User: What chemical problem does this site pose? The target is an archaeal type II toxin-antitoxin system VapC family toxin, possibly one domain of it, and the binder is a nanobody.

Target: MKEIVFDSSAWIEYFSGSEEGERVKEIIASDDIIYTPSICLAEIKGKYIKEGKEYKDRINFIFSRSKSVNITRDIAILTGNKKHEWKLHMTDALIYSTSRFLNSTLLTKDSHFKELEKVQML

Starting nanobody: QVQLQESGGGLVQPGGSLRLSCAASGSTISDYILGWYRQAPGKQRELVAAIISNGITNYADSVKGRFTISRDNAKNTVYLQMNSLKPEDTAVYYCTAFNHSDHKMYWGQGTQVTVSS

The two are predicted to dock like this:
Amino acid sequence: MKEIVFDSSAWIEYFSGSEEGERVKEIIASDDIIYTPSICLAEIKGKYIKEGKEYKDRINFIFSRSKSVNITRDIAILTGNKKHEWKLHMTDALIYSTSRFLNSTLLTKDSHFKELEKVQML
Amino acid sequence: QVQLQESGGGLVQPGGSLRLSCAASGSTISDYILGWYRQAPGKQRELVAAIISNGITNYADSVKGRFTISRDNAKNTVYLQMNSLKPEDTAVYYCTAFNHSDHKMYWGQGTQVTVSS
Repeated sequence: MKEIVFDSSAWIEYFSGSEEGERVKEIIASDDIIYTPSICLAEIKGKYIKEGKEYKDRINFIFSRSKSVNITRDIAILTGNKKHEWKLHMTDALIYSTSRFLNSTLLTKDSHFKELEKVQML
Repeated sequence: QVQLQESGGGLVQPGGSLRLSCAASGSTISDYILGWYRQAPGKQRELVAAIISNGITNYADSVKGRFTISRDNAKNTVYLQMNSLKPEDTAVYYCTAFNHSDHKMYWGQGTQVTVSS
């Protein structure tokens, strides 16, 4: 049992049924604890609205399989302290801060994270 | 297509218990992620509980320790045991099944639960 933070790209790959998405499906079917930063819900919903895709079932599934994590004061302060060091833009820095605060691995396809600690690339 | 039918709703006093059942037909549910959602008047639908095929469960914070989701694959049925019911639990309860293949969530018609003195 692992604790894993999914960013938007992990969920998007799962729903697209890509080769990378099959790896995400294996984690979804496991006993791993999945966290979803709430800011990623905005990114996922926004992407599907822009593409004209149905999104309600997908968002509901994310709620059913994962634990939503809000931006708390501690996450916000950690982001402010570390964003420059991590060389991340604000949204990515908030996502990564969530994974660090939870002491969890970040699962992502976004190469901006690839050199950072406890990141699993798809 | 899987069809879902809830039963077991009704009127109960605060502190009481109810057991909801959801019978599935049209498909075997063994590989689905199953769940219960609820919708109170004037509010959005919210997750209550979910159970995946390996038995791992997820609960809304508001029901943890009071509600238990379970599944019986042989009867093609999912259950929600609701204990220590509160007026705030009053809602229409919907059974759900999520299909990994099409990424669609299938919904039952709902069953009313009313917690009132």

Expert: The site is largely helical and mixes aromatic rings, Tyr14, Phe15 and Phe61, with charged residues such as Lys25, Asp31, Asp57 and Arg65. A binder has to cover greasy surface without stranding polar groups away from water. Every structure and effect here is computed, from comparisons of predicted interfaces, and none is measured. Numbering runs sequentially along each chain, without an antibody scheme.

User: In the binder, CDR2 Asn58 hydrogen-bonds to the backbone of target Phe63, Ser64 and Ser66, while CDR3 Lys104 grazes target Asp57. Does predicted binding survive N58D+K104R intact?

Expert: No, it weakens sharply, and no reliable pose emerges. Aspartate cannot donate hydrogen bonds to backbone carbonyls as asparagine does, which is a plausible cause, though the substitutions are not separated.

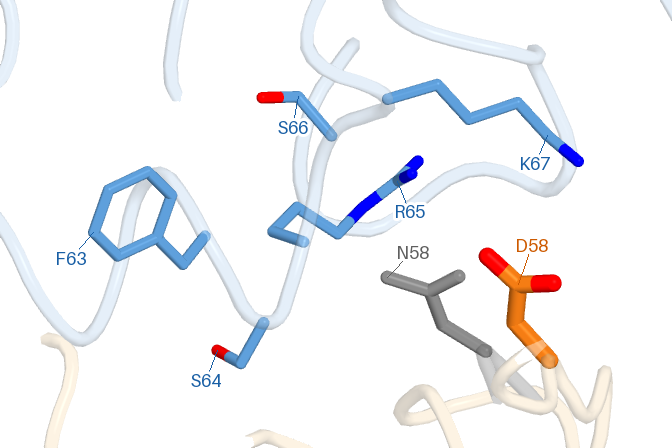
N58D near target Phe63, Ser64 and Ser66, with the old side chain gray, the new one orange and target residues blue. Only one of the repeated predictions is pictured each time, with dashes for its possible hydrogen bonds; a bond that most other predictions lack is treated as absent in the text.

User: CDR2 Ala50 rests against target Ser64, and CDR3 His100 hydrogen-bonds to target Tyr14 and touches Lys25. Tell me whether A50L+H100D leaves predicted binding better or worse.

Expert: Worse. Asp100 keeps the hydrogen bond and forms a salt bridge with target Lys25, and Leu50 reaches target Arg65. However, binder Asn58 loses its bonds to target Phe63 and Ser66, so the leucine may be wedging that region apart.

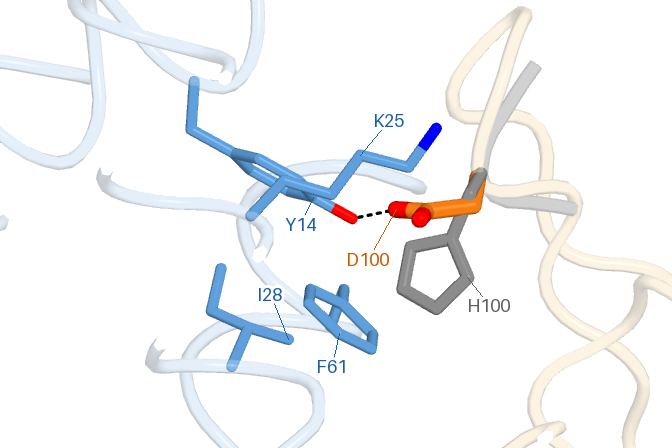
H100D beside target Tyr14 and Lys25.

User: A50I+I52M changes that alanine by target Ser64 along with CDR2 Ile52, which skims target Ile28, Ala29, Ser30 and Arg65. If I drop it, do I miss a better predicted binder?

Expert: No, predicted binding declines. Both new side chains reach target Arg65, and Met52 meets Ala29, but binder Asn58 loses the same bonds. That repetition suggests bulk at position 50 is the trouble.

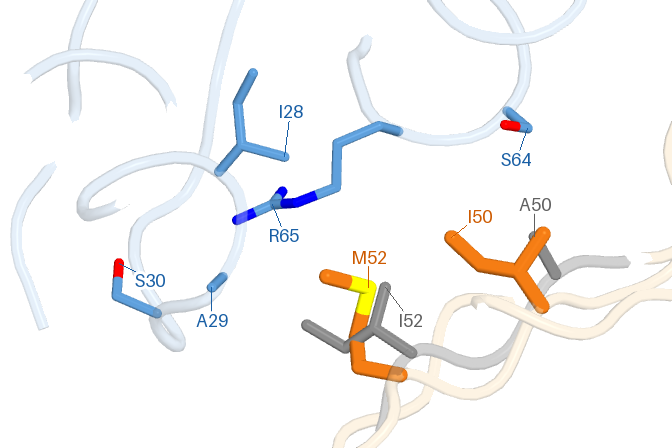
I52M and A50I near target Ala29, Ser64 and Arg65.

User: His100 contacts target Tyr14 and Lys25. His103, also in CDR3, lies against target Tyr14 and Phe15 and bonds to the latter's backbone. Does H100I+H103V render the binder less effective in the predictions?

Expert: No, it is about equally effective. Ile100 bonds to target Tyr14 through its backbone and extends to Ile28 and Ala29, while Val103 still covers both rings. Nonpolar contact may offset the lost side-chain hydrogen bonds. The starting sequence remains the working design.

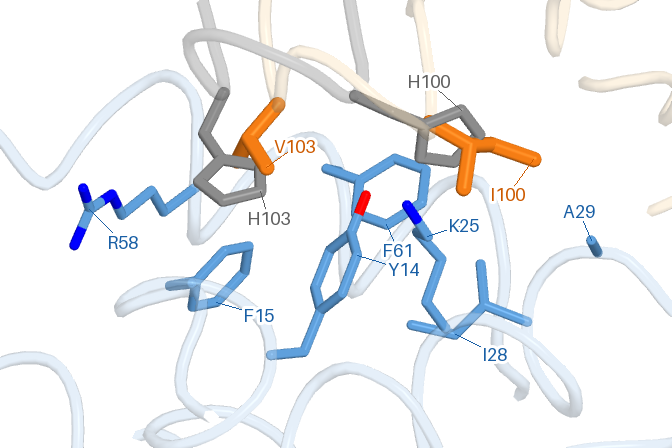
H100I and H103V around target Tyr14, Phe15, Lys25 and Ile28.

User: CDR3 Phe98 touches target Tyr14 and Phe61. Is binding expected to survive F98I intact?

Expert: No, it weakens. Ile98 reaches only Phe61, and neighboring binder contacts shift, with His100 leaving target Lys25. A flat ring probably fits this aromatic patch better than a shorter, branched chain.

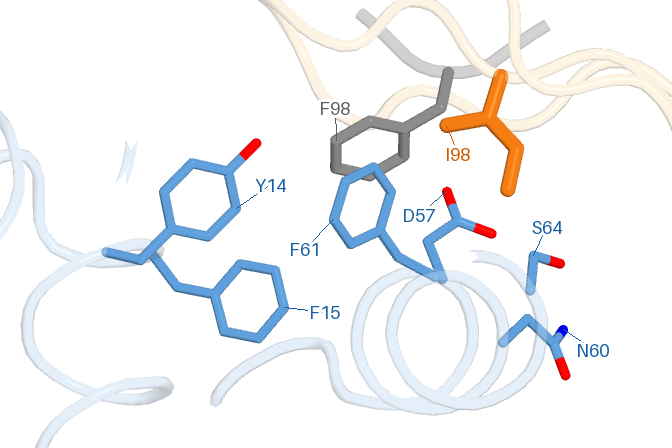
F98I beside target Tyr14 and Phe61.

User: H103M replaces just the histidine against target Tyr14 and Phe15. Is predicted binding better or worse?

Expert: Neither; it looks about equal. Methionine keeps contact with both rings and gives up the bond to the Phe15 backbone, which therefore seems dispensable.

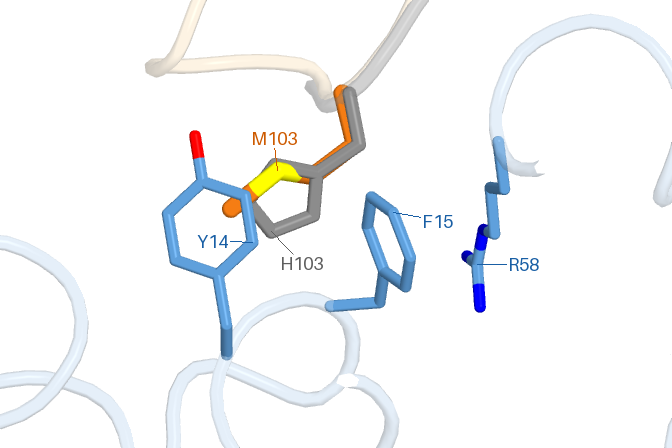
H103M beside target Tyr14 and Phe15.

User: CDR1 Ile33 leans on target Phe61. I'm tempted to drop I33K. Would that mean missing a better predicted binder?

Expert: No, predicted binding falls steeply, and the complex has no dependable arrangement. Burying a long, charged side chain beside that ring is probably too costly.

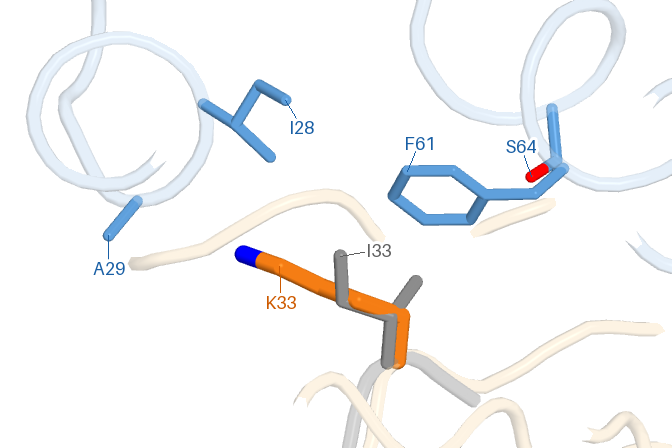
I33K near target Phe61 and Ile28.

User: Back to Phe98, against target Tyr14 and Phe61. Does F98Y make the modelled binder less effective?

Expert: No, more effective. Tyrosine keeps both ring contacts and adds a hydrogen bond to target Tyr14. It likely preserves the aromatic fit while supplying a polar partner. F98Y enters the working design.

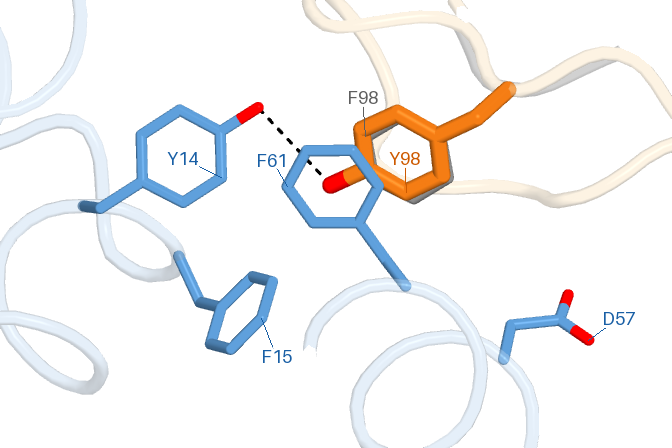
F98Y beside target Tyr14 and Phe61.

User: Ile33 touches target Phe61, and CDR2 Ile56 touches target Asp31. Does predicted binding hold up under I33S+I56Y?

Expert: Yes, and it improves. Ser33 only brushes Phe61, while Tyr56 spans target Asp31 and Arg65. Binder His100 moves from target Lys25 onto Phe61, and Tyr98 loses touch with target Tyr14. The smaller serine may let CDR3 resettle, but neither substitution can be credited alone. Both are carried forward.

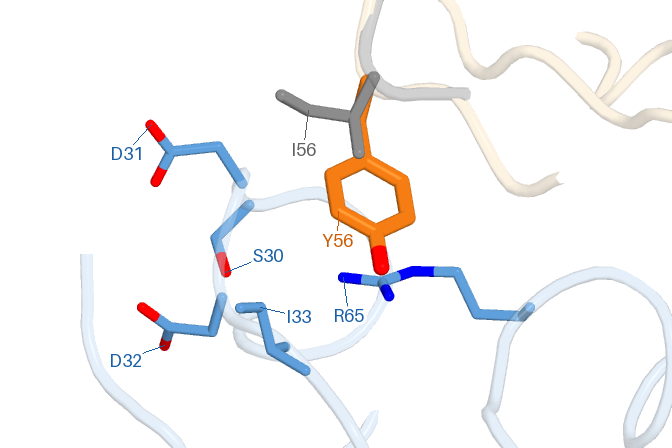
I56Y near target Asp31 and Arg65.

User: CDR3 Met105 lies across target Asp57, Asn60 and Phe61, and its backbone bonds to Asp57. Tell me how M105R compares with the working design in predicted binding.

Expert: It is far worse, with no trustworthy pose. Nearby Asp57 might seem to invite arginine, but the methionine also covers Phe61, where a charged group is probably unwelcome.

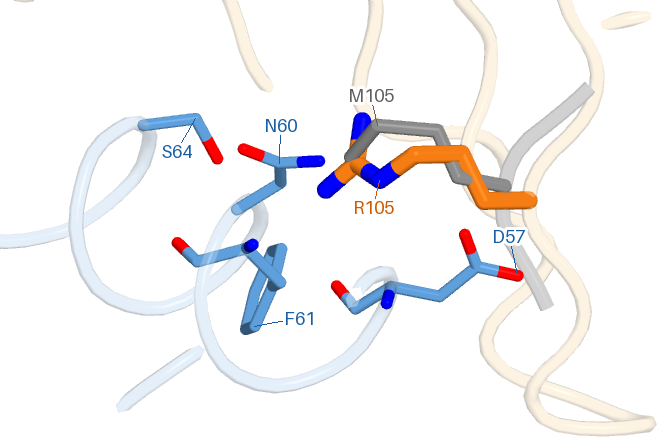
M105R, laid onto the earlier design's pose, near target Asp57, Asn60 and Phe61.

User: Tyr56 meets target Asp31 and Arg65, whereas CDR3 Asp102 has no lasting target contact. Would skipping Y56V+D102T mean missing a better predicted binder?

Expert: Yes, keep it; it is predicted to bind better. Val56 touches only Asp31, and Thr102 stays clear of the target. Elsewhere, binder Ile52 settles on target Ala29, and His103 gains a bond to the target Tyr14 backbone. The effect may be indirect, and the contacts do not reveal which substitution matters. Both join the working design.

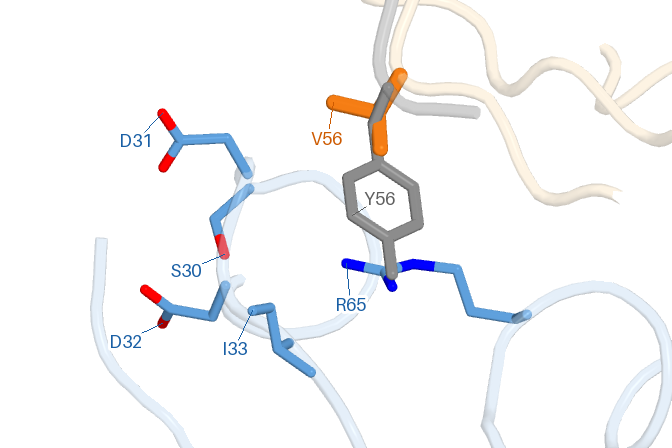
Y56V near target Asp31 and Arg65.

User: Ala50 sits against target Ser64, and Met105 against Asp57, Asn60 and Phe61. Does A50E+M105Y render the binder less effective, as computed?

Expert: Yes, much less, and it cannot be placed with confidence. Glutamate brings bulk and charge to a seemingly tight spot, and tyrosine is stiffer and wider than methionine. Either could be responsible.

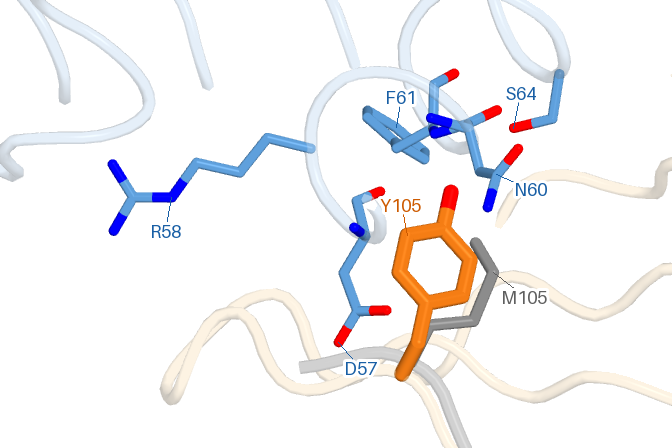
M105Y, laid onto the earlier design's pose, near target Asp57, Asn60 and Phe61.

User: CDR2 Asn54 hydrogen-bonds to the backbone of target Ala29. Does predicted binding come through N54V intact?

Expert: Yes, about intact. Valine trades the bond for nonpolar contact with Ala29, which binder Ile52 no longer touches. This position appears undemanding, and the working design keeps asparagine.

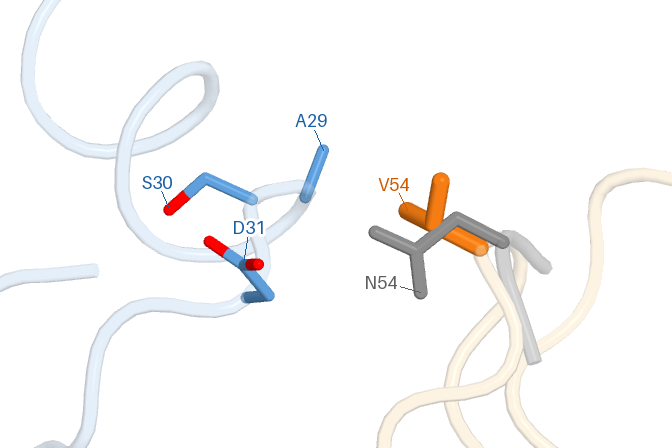
N54V beside target Ala29, Ser30 and Asp31.

User: A50I+M105F again changes the residues facing target Ser64 and the Asp57, Asn60 and Phe61 patch. Is it expected to bind better or worse?

Expert: Worse. Both new residues keep their predecessors' partners, though binder His103 loses its bond to the target Tyr14 backbone. The contacts explain little. The result fits crowding at position 50, but phenylalanine may contribute too.

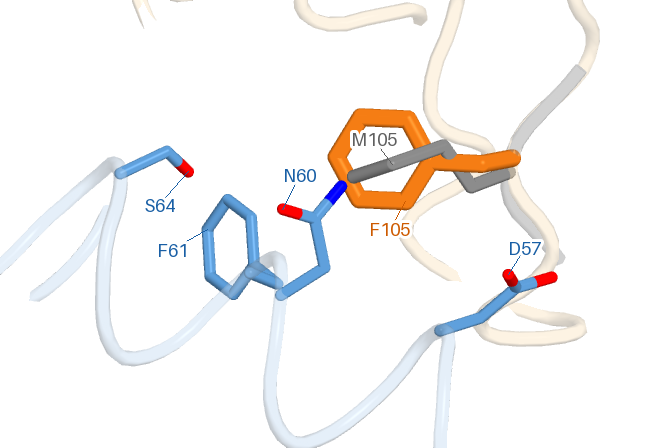
M105F against target Asp57, Asn60 and Phe61.

User: Asn54 bonds to target Ala29, and Val56 touches target Asp31. If I leave out N54R+V56A, do I lose a better predicted binder?

Expert: No, predicted binding is about the same. Arg54 only grazes Ala29 and forms no salt bridge with Asp31, which Ala56 still reaches. This edge of the interface seems to tolerate varied side chains.

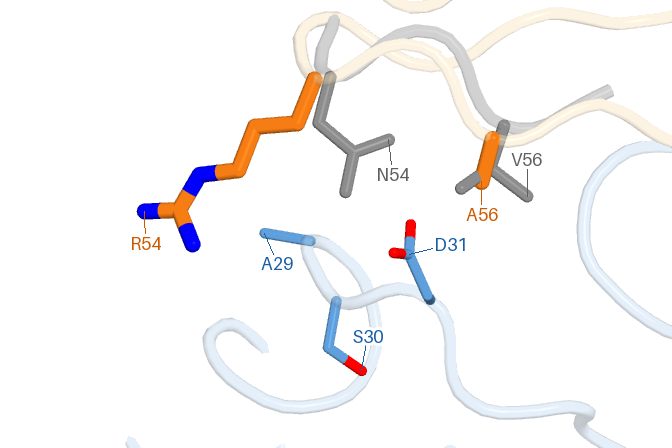
N54R and V56A near target Ala29, Ser30 and Asp31.

User: Tyr98 now rests on target Phe61. Is Y98I predicted to make the binder less effective?

Expert: Yes, far less. Ile98 still touches Phe61, but binder His100 loses its bond to target Tyr14, and binder Leu47 and Ile52 leave target Ser64 and Ala29. Together with F98I, this suggests the ring helps seat the whole binding face.

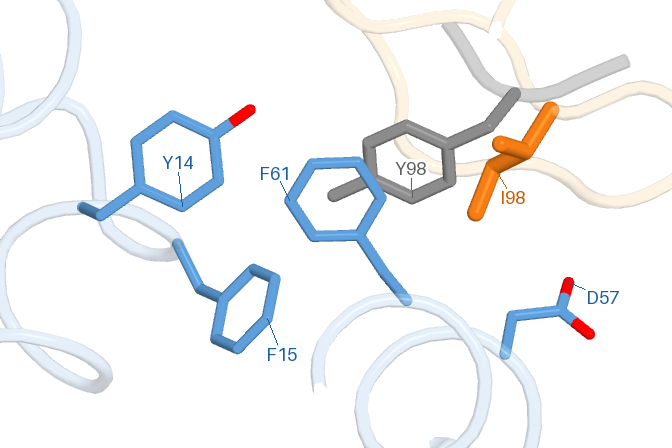
Y98I near target Tyr14 and Phe61.

User: Ile52 contacts target Ala29 and Arg65. His103 covers target Tyr14 and Phe15 and bonds to both backbones. Does modelled binding survive I52P+H103R?

Expert: No, it weakens greatly. Pro52 has no steady contact, and binder Val56 leaves target Asp31. Arg103 stays on the rings and forms a salt bridge with target Glu22, but sits near the like charge of Lys25. Proline may distort CDR2, arginine may displace CDR3, or both.

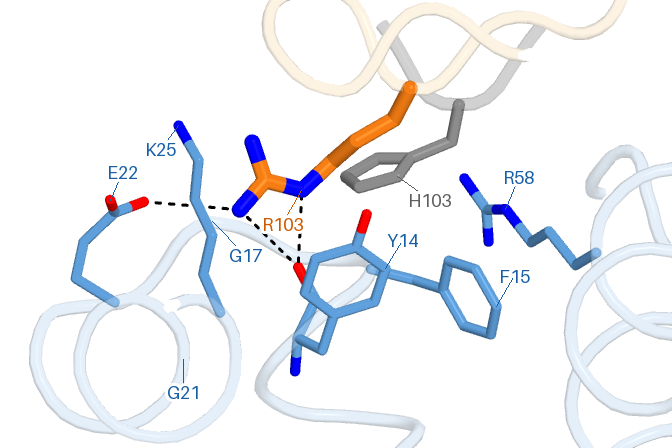
H103R among target Tyr14, Phe15, Glu22 and Lys25.

User: Tell me whether H103F, replacing that histidine on target Tyr14 and Phe15, leaves predicted binding better or worse.

Expert: Neither; it is about level. Phenylalanine covers both rings without the backbone bonds, and binder Tyr98 regains contact with target Tyr14. As with methionine, covering the rings seems sufficient.

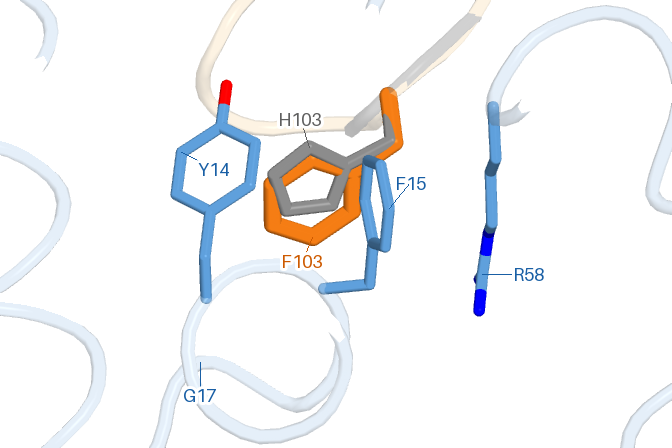
H103F beside target Tyr14 and Phe15.

User: Ser33 brushes target Phe61, and Val56 touches target Asp31. Would dropping S33G+V56I cost me a better predicted binder?

Expert: No, predicted binding declines. Gly33 makes no lasting contact, while Ile56 keeps Asp31. Glycine may leave a gap or loosen CDR1, but the return to isoleucine could also matter.

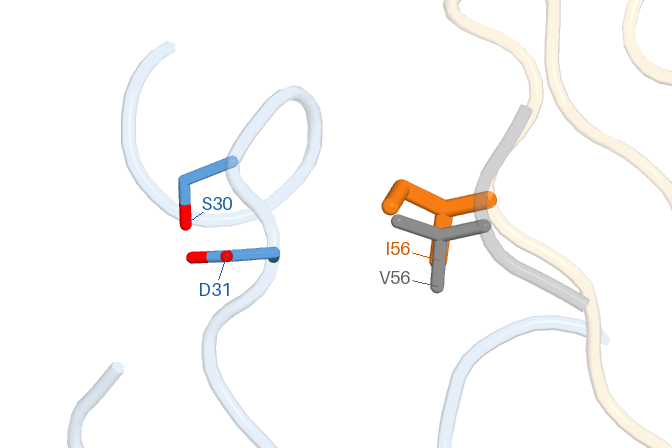
V56I near target Ser30 and Asp31.

User: Which design comes out best overall?

Expert: The working design, with I33S+I56V+F98Y+D102T relative to the start. It is predicted to bind far better than the starting nanobody, with a confidently modelled interface.

Final nanobody: QVQLQESGGGLVQPGGSLRLSCAASGSTISDYSLGWYRQAPGKQRELVAAIISNGVTNYADSVKGRFTISRDNAKNTVYLQMNSLKPEDTAVYYCTAYNHSTHKMYWGQGTQVTVSS

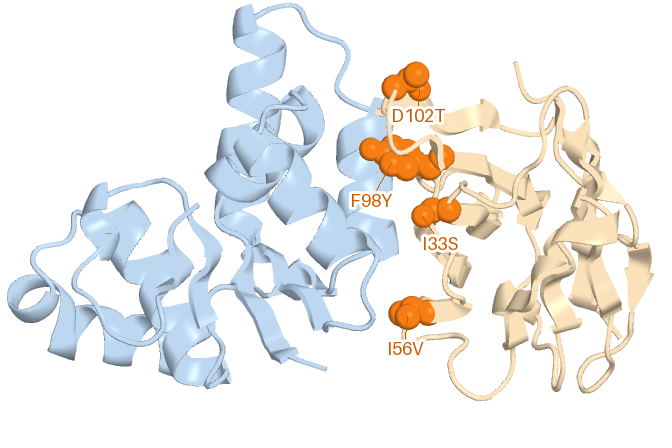
The final complex, with the target pale blue, the binder pale orange and side chains that differ from the start as orange spheres.

User: What does this target want from a binder?

Expert: The predictions favor uncharged cover for its aromatic patch. That means a ring at binder position 98, preferably tyrosine, and Met105 across target Asp57, Asn60 and Phe61. His100 bonds to target Tyr14, although isoleucine is tolerated in a paired variant. Position 103 accepts histidine, methionine or phenylalanine over target Tyr14 and Phe15.

Around target Ser64, they favor a small Ala50 and an Asn58 that can bond to the backbone, though the evidence comes from paired substitutions. Binder Ile52 touches target Ala29 and Arg65, and framework Tyr37 and Leu47 meet target Asn60 and Ser64, though these framework residues are never varied. Ser33, Val56 and Thr102 belong to improved variants without individual credit, and position 54 is permissive.

The clearest things to avoid are lysine at 33, arginine at 105 and isoleucine at 98. Bulk at 50, aspartate at 58 and proline at 52 are also suspect, and a new salt bridge is no guarantee of better predicted binding.